# Mutating a nanobody against glycine cleavage system protein H

The target is glycine cleavage system protein H from *Victivallis vadensis*.

Target sequence: MKLYCKEHLWLERRGNDWLLGLTDYAIAMLGEIIWLEFSNSLDCEQGTAIVTLESSKIAWEIVSPVTAEVIEWNPRLQDDPGLLNRSPEQQGWFCRLRNVQPDPSVWMPCEAYLNYTEGL

Starting nanobody, numbered sequentially along the chain: QVQLQESGGGLVQAGGSLRLSCAASGTSMDKNTVGWYRQAPGKEREFVATIFSSGRTRYADSVKGRFTISRDNAKNTVYLQMNSLKPEDTAVYYCAVIVNEFDFEFYWGQGTQVTVSS

Backbone model:
């Protein structure tokens, strides 16, 4: 199950855990990712910074869309920021989270997200 | 409507200093991520410095230790203090603000020319 929010993040269920990452749409708008930095915290609170990145167009401080325990930060992405361009919704995940309860008023399925981005 | 106006550019000799200003109307600079970018003739626009809404700052490696970004909330203005200028810093400098993270809504100023003579 894969869910999307208006902040252009996705959540994908993996057993009891969830992967969190940045959508294809966001990457298209940002362009080439030159560097990124994780907070590397063991947990995240909604609204606190989890990823800071620089693209060819802007620098962006991404805040967590959820409050959760962080099980793992993606070491491949940390070593290779370009992975976010090549595979944003597959291999380019930011972190693996536990204890996520996606609010259905915030998180939407892919078709609803595509409709949302078409209106931008 | 958000409008940005850069100022403070000009001609300076290598080793000199300039302070660029980016004044905003239609948005508050103290709650937005604001960045400085530059574009030299025949090159792509490149990142220079950012001050995030959190107050954290980040610099391109080429300017670390020489440039300082800061914010003056009373004047709704972001500054770029540029010291120890080099000919390779010659470019049009733009400020940009992210008003709405949800929409990737960012606004750019018209740019201010910085020319560093050797």
């Amino acid at each position: 199950m894969k869910l999307y929010c208006k902040e252009h993040l996705w959540l994908e269920r993996r057993g009891n855990d969830w992967l969190l990452g940045l959508t294809d749409y966001a990457i298209a708008m940002l362009g080439e990712i030159i560097w990124l930095e994780f907070s590397n915290s063991l947990d995240c609170e909604q609204g606190t910074a989890i990823v800071t990145l620089e693209s060819s167009k802007i620098a962006w401080e991404i805040v967590s869309p959820v409050t959760a325990e962080v099980i793992e930060w993606n070491p491949r992405l940390q070593d290779d920021p370009g992975l976010l361009n090549r595979s944003p919704e597959q291999q380019g995940w930011f972190c693996r989270l536990r204890n996520v309860q996606p609010d259905p008023s915030v998180w939407m399925p892919c078709e609803a997200y595509l409709n949302y981005t078409e209106g931008l | 409507q958000v409008q940005l106006q850069e100022s403070g550019g000009g001609l300076v000799q290598a080793g000199g200093s300039l302070r660029l200003s980016c004044a905003a109307s239609g948005t508050s600079m103290d709650k937005n991520t604001v960045g400085w970018y530059r574009q030299a003739p025949g090159k792509e626009r490149e990142f220079v410095a950012t001050i995030f809404s959190s107050g954290r700052t980040r610099y391109a490696d080429s300017v670390k230790g020489r440039f300082t970004i800061s914010r003056d909330n009373a004047k709704n203005t972001v500054y770029l203090q540029m010291n120890s200028l080099k000919p390779e810093d010659t470019a049009v400098y733009y400020c940009a603000v992210i008003v709405n993270e949800f929409d990737f809504e960012f606004y750019w100023g018209q740019g201010t020319q910085v020319t560093v003579s050797s």

All structures and binding outcomes here are computed predictions, not measurements.

## Variant 1

With aspartate 30 to serine and threonine 33 to leucine in CDR1, plus glutamate 101 to threonine and phenylalanine 102 to glycine in CDR3, the binder's predicted hold on the target loosens. Neither this variant nor its parent, the starting nanobody, can be placed reliably on the target, so contacts cannot explain the loss.

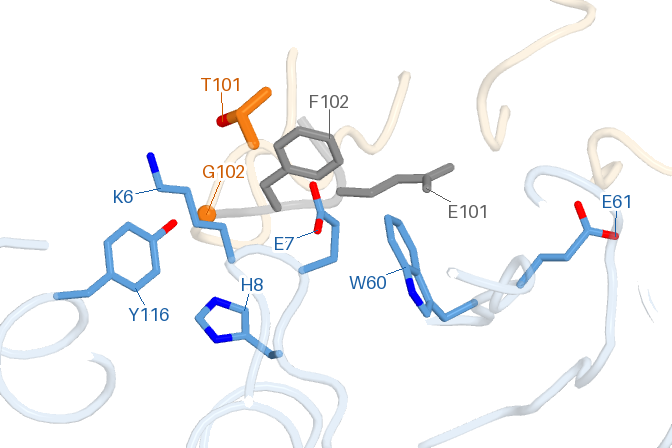
Phenylalanine 102 to glycine and glutamate 101 to threonine (old side chains gray, new orange), with target residues including Glu7, His8 and Trp60 in blue. In every panel, a dashed line is a polar contact in that particular model; the text follows the consensus of the predictions, so the two can differ.

## Variant 2

For binding, mutating phenylalanine 102 to glutamine and phenylalanine 104 to asparagine is predicted to be detrimental. Both CDR3 rings become polar amides, which may remove useful hydrophobic surface, although the binding geometry remains uncertain.

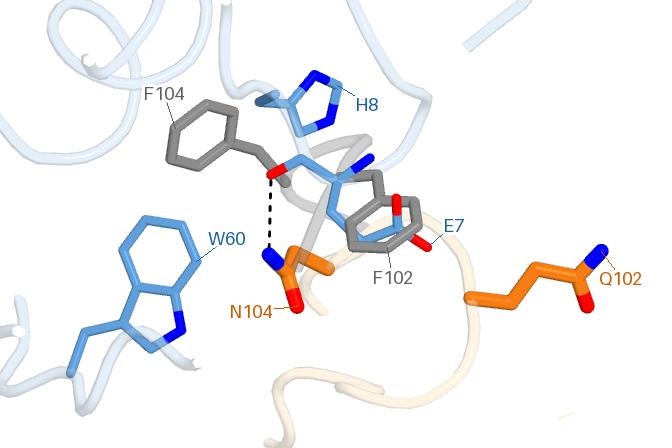
Phenylalanine 104 to asparagine and phenylalanine 102 to glutamine near target Glu7, His8 and Trp60, with the parent overlaid on the variant's pose.

## Variant 3

Compared with the parent, the binder carrying asparagine 32 to tyrosine, phenylalanine 52 to threonine, glycine 55 to aspartate and phenylalanine 102 to glycine loses predicted affinity. With all three CDRs changed and no dependable model of the complex, no single mutation can be blamed.

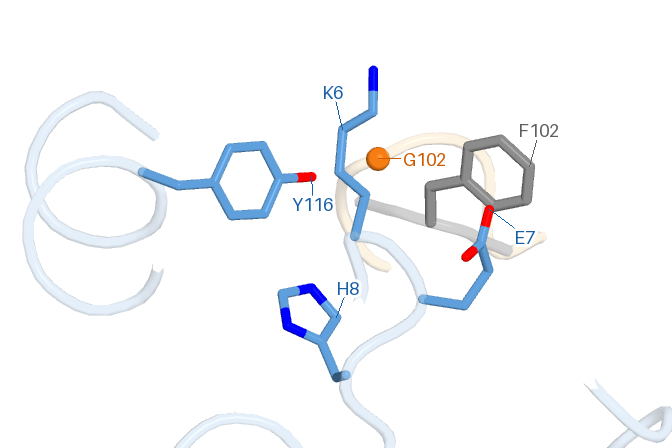
Phenylalanine 102 to glycine, with target Lys6, Glu7, His8 and Tyr116.

## Variant 4

When arginine 56 to glutamate, phenylalanine 102 to threonine, phenylalanine 104 to leucine and phenylalanine 106 to tyrosine are introduced, the modelled complex is weaker. The charge reversal in CDR2 or the loss of rings in CDR3 could matter, but the structure is too uncertain to say.

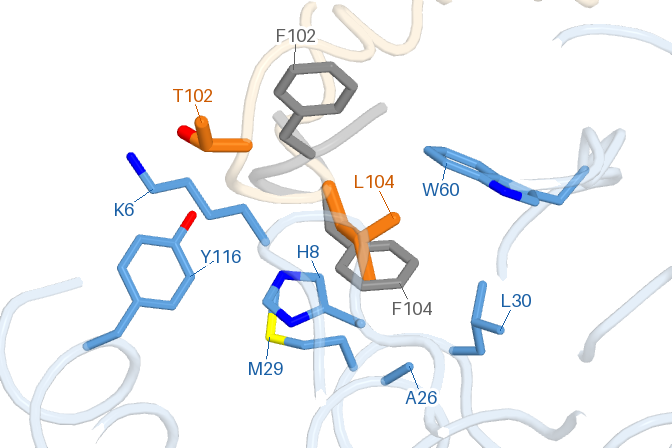
Phenylalanine 104 to leucine and phenylalanine 102 to threonine, with target His8, Met29, Leu30 and Trp60.

## Variant 5

With arginine 58 to proline in CDR2, the binder's predicted hold is about the same. Proline removes a positive charge and restricts the backbone, but there is still no trustworthy interface to interpret. The parent stays.

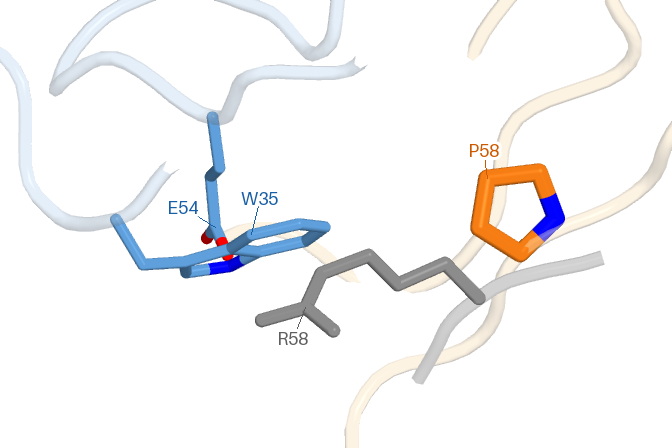
Arginine 58 to proline, beside target Trp35 and Glu54.

## Variant 6

Phenylalanine 104 to tyrosine is detrimental to predicted binding. The only addition is a hydroxyl, which suggests that this CDR3 position prefers a nonpolar ring or has little spare room. No reliable contacts are available to check either idea.

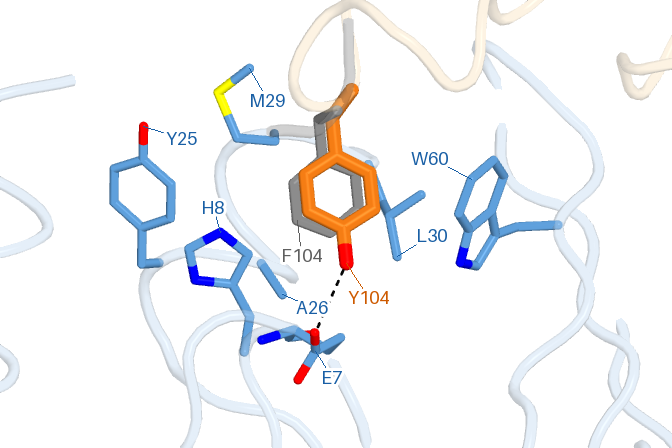
Phenylalanine 104 to tyrosine, among target His8, Ala26, Met29, Leu30 and Trp60.

## Variant 7

Relative to the parent, the binder carrying isoleucine 98 to serine and phenylalanine 102 to glycine gains predicted affinity. It becomes the new parent, and it is the first design with a well-defined position on the target.

In CDR3, Ser98 hydrogen-bonds to the backbone of target Ala59 and rests against target Trp60, while Gly102 only grazes target His8. A small hydroxyl side chain plausibly lets the loop approach the target's strand and bond with it. Gly102 also appeared in two losing variants, but neither mutation is tested alone, so the credit stays with the pair.

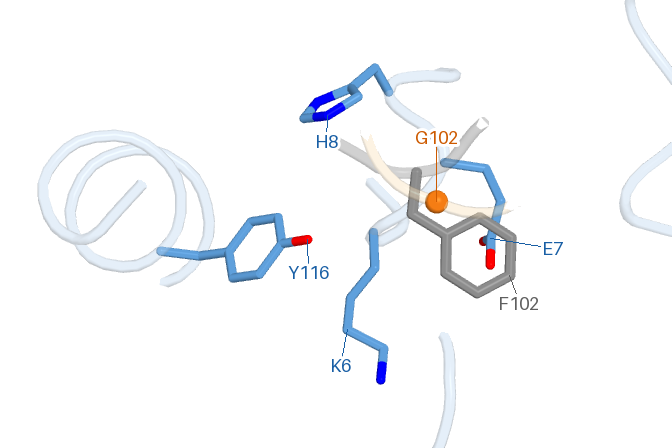
Phenylalanine 102 to glycine, near target Lys6, Glu7, His8 and Tyr116.

## Variant 8

When threonine 33 to isoleucine, phenylalanine 52 to threonine, valine 99 to leucine and asparagine 100 to histidine are introduced, the modelled complex is tighter. All four are carried forward.

In CDR1, Thr33 lay against target Ala59 and hydrogen-bonded to Glu61. Ile33 gives up that bond but covers target Ala59, Trp60 and Glu61. Other contacts thin out. In CDR2, Phe52 leaned on target Trp35, Thr52 and Glu61, whereas its replacement only brushes the last two, and binder Thr50 loses its contact with target Ala59.

In CDR3, position 99 stays in marginal contact with target Trp60, and His100 trades the asparagine's packing there for light touches on target Trp60, Glu61 and Val63. Broader packing by Ile33 may outweigh the losses, though its effect is not isolated.

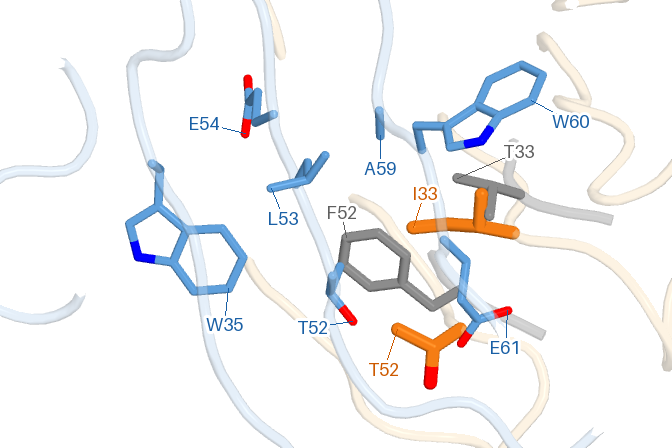
Threonine 33 to isoleucine and phenylalanine 52 to threonine, with target Trp35, Thr52, Ala59, Trp60 and Glu61.

## Variant 9

With serine 53 to histidine, the predicted hold loosens sharply. In the parent, this CDR2 serine hydrogen-bonds to target Glu61 through both backbone and side chain. A bulky imidazole probably cannot reproduce that close arrangement, and the binder no longer settles into a clear position.

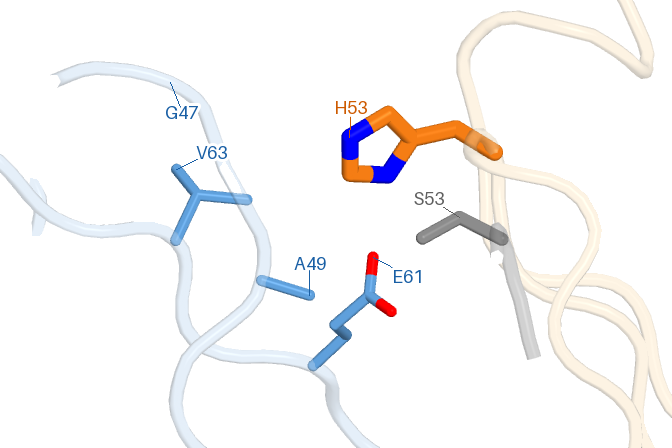
Serine 53 to histidine, with target Gly47, Ala49, Glu61 and Val63.

## Variant 10

For binding, serine 53 to isoleucine together with aspartate 103 to proline is predicted to be highly detrimental. Isoleucine lacks the hydroxyl that bonded to target Glu61. Proline removes the CDR3 aspartate that hydrogen-bonded to target His8 and Tyr25, and it constrains the loop. Either could explain why the complex loses its defined geometry.

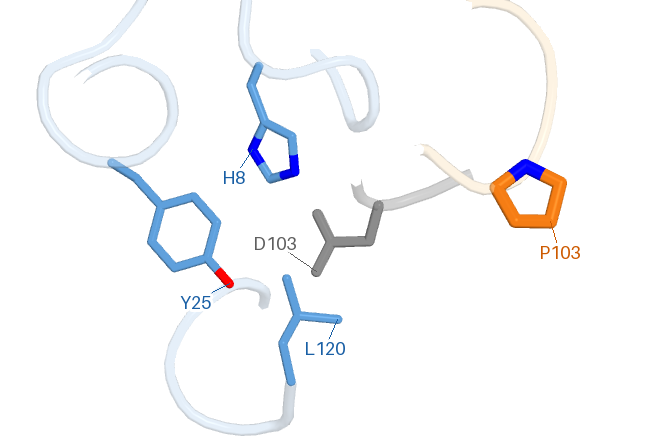
Aspartate 103 to proline near target His8, Tyr25 and Leu120, with the variant overlaid on the parent's pose.

## Variant 11

Compared with the parent, the binder carrying glutamate 105 to threonine shows essentially no change in predicted affinity. Both side chains merely skim target Trp60, so this CDR3 position seems peripheral. Binder Arg56 gains a hydrogen bond to target Thr52 without evident benefit, and the mutation is not kept.

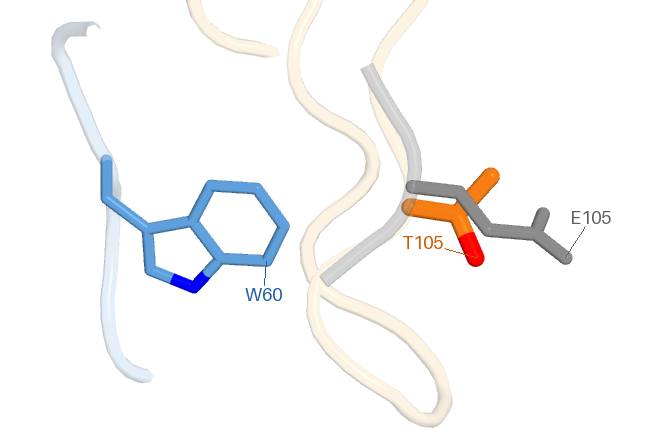
Glutamate 105 to threonine, beside target Trp60.

## Variant 12

When alanine 96 to phenylalanine and serine 98 to arginine are introduced, the computed complex is much weaker. In the parent's CDR3, Ala96 lightly touches target Ile58, and Ser98 sits against target Trp60 while bonding to the Ala59 backbone. Much larger side chains probably crowd this stretch of the target, and no convincing binding mode remains.

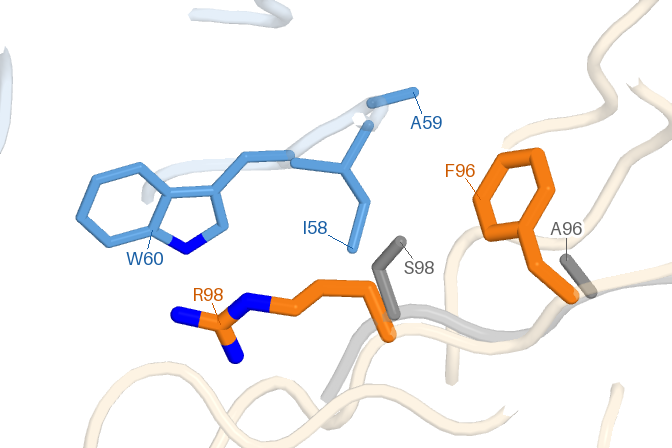
Serine 98 to arginine and alanine 96 to phenylalanine, with target Ile58, Ala59 and Trp60.

## Variant 13

With isoleucine 33 to serine, serine 53 to valine, serine 54 to glutamate and arginine 56 to lysine, the binder's predicted hold loosens greatly.

Its placement becomes uncertain, but the parent suggests several causes. Ser33 offers less surface to target residues 59 to 61, and Val53 has no hydroxyl for target Glu61. Glu54 brings a negative charge near that same glutamate, while Lys56 may not reproduce the arginine's salt bridge with target Glu37. These effects cannot be separated.

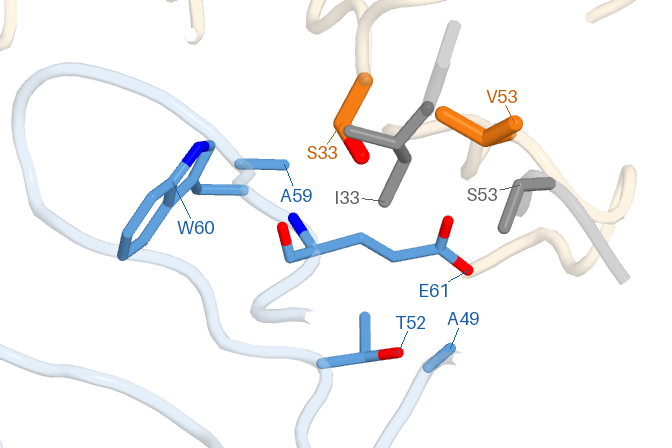
Isoleucine 33 to serine and serine 53 to valine, with target Ala49, Thr52, Ala59, Trp60 and Glu61.

## Variant 14

Phenylalanine 106 to glutamine is strongly beneficial to predicted binding, and this variant becomes the parent.

Old and new side chains at this CDR3 position both lie against target Ile58, so the local contact does not explain the gain. The differences appear elsewhere: binder Ile33 adds a backbone hydrogen bond to target Glu61, Ser98 now meets target Ile58, and His100 reaches target Leu9. Replacing a rigid ring with a slimmer, flexible side chain may let the whole binder seat more closely.

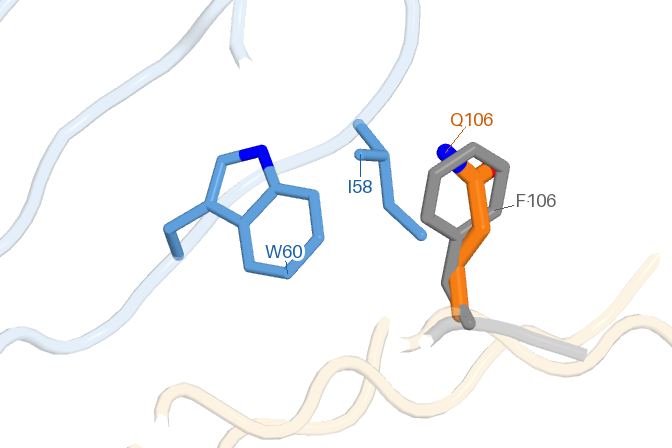
Phenylalanine 106 to glutamine, beside target Ile58 and Trp60.

## Variant 15

Against the parent, the binder carrying glutamate 101 to threonine shows a gain in predicted affinity, and the mutation is kept.

In CDR3, Glu101 had no consistent contact with the target, and Thr101 only brushes target Glu7. The benefit may come from removing a negative charge near that acidic residue. The same mutation was part of losing variant 1, a reminder that a group's result says little about each member.

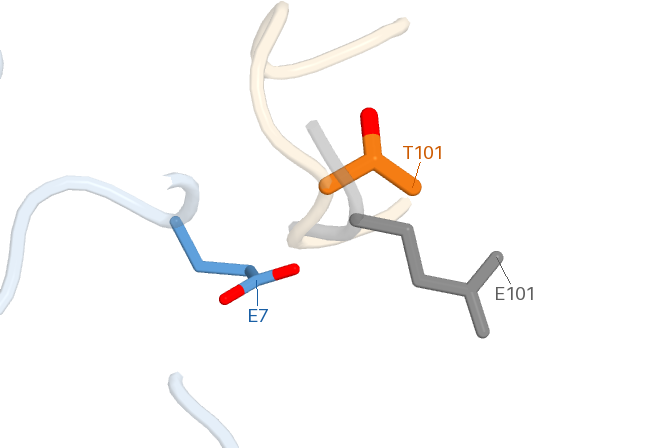
Glutamate 101 to threonine, beside target Glu7.

## Variant 16

When asparagine 32 to histidine and threonine 101 to serine are introduced, the modelled complex is about as tight as before, and the parent stays. Before and after, binder position 32 scarcely meets target Glu61, and position 101 just grazes target Glu7. Serine is also uncharged, which fits the idea that losing the charge at 101 is what matters.

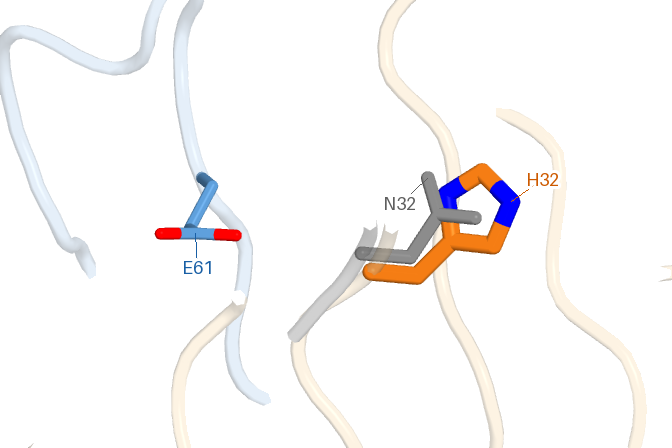
Asparagine 32 to histidine, beside target Glu61.

## Variant 17

With serine 98 to tryptophan, the predicted hold becomes far looser. Ser98 tucks against target Ile58 and Trp60 while hydrogen-bonding to the Ala59 backbone. An indole is unlikely to fit there or preserve that bond, and the binder can no longer be placed with confidence. This supports the crowding proposed for variant 12.

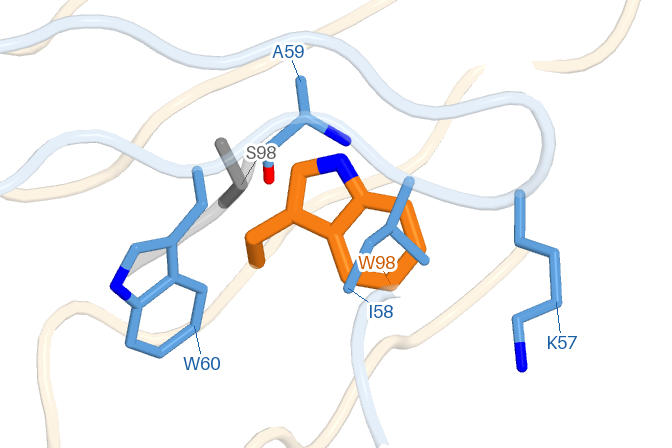
Serine 98 to tryptophan, with target Lys57, Ile58, Ala59 and Trp60.

## The resulting design

The best design is variant 15, predicted to bind far better than the starting nanobody and with a confidently modelled interface. It carries Ser98 and Gly102 from variant 7; Ile33, Thr52, Leu99 and His100 from variant 8; Gln106 from variant 14; and its own Thr101.

Final sequence: QVQLQESGGGLVQAGGSLRLSCAASGTSMDKNIVGWYRQAPGKEREFVATITSSGRTRYADSVKGRFTISRDNAKNTVYLQMNSLKPEDTAVYYCAVSLHTGDFEQYWGQGTQVTVSS

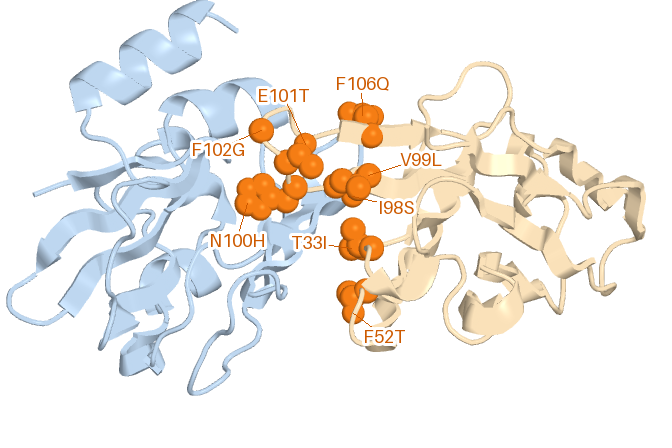
The whole final complex, with the target pale blue, the binder pale orange and side chains that differ from the start as orange spheres.

## What this target wants from a binder

The predictions favor a close fit along target Ile58 to Glu61. Binder Ala96, Ser98 and Gln106 gather around target Ile58 with framework Tyr37 and Trp108, while Tyr37 and Ser98 hydrogen-bond to the target's Ala59 backbone. Small, hydrogen-bonding serines are favored at binder positions 53 and 98, and glutamine is favored over phenylalanine at 106. Binder Ile33 supplies aliphatic packing along the strand and joins Ser53 in bonding to target Glu61.

CDR3 also covers a neighboring patch. Its Phe104 sets a nonpolar ring against target His8, Ala26, Met29, Leu30 and Trp60. Binder His100 contacts target Leu9 and Ile62 and bonds to the Glu7 and Val63 backbones, while the backbone of binder Gly102 bonds to target His8. Elsewhere, binder Arg56 and Arg58 form salt bridges with target Glu37 and Glu54 respectively, although neither is tested alone in a well-defined complex.

The predictions argue against bulky side chains at binder positions 53 and 98, a negative charge at 101 and, more tentatively, replacing Phe104.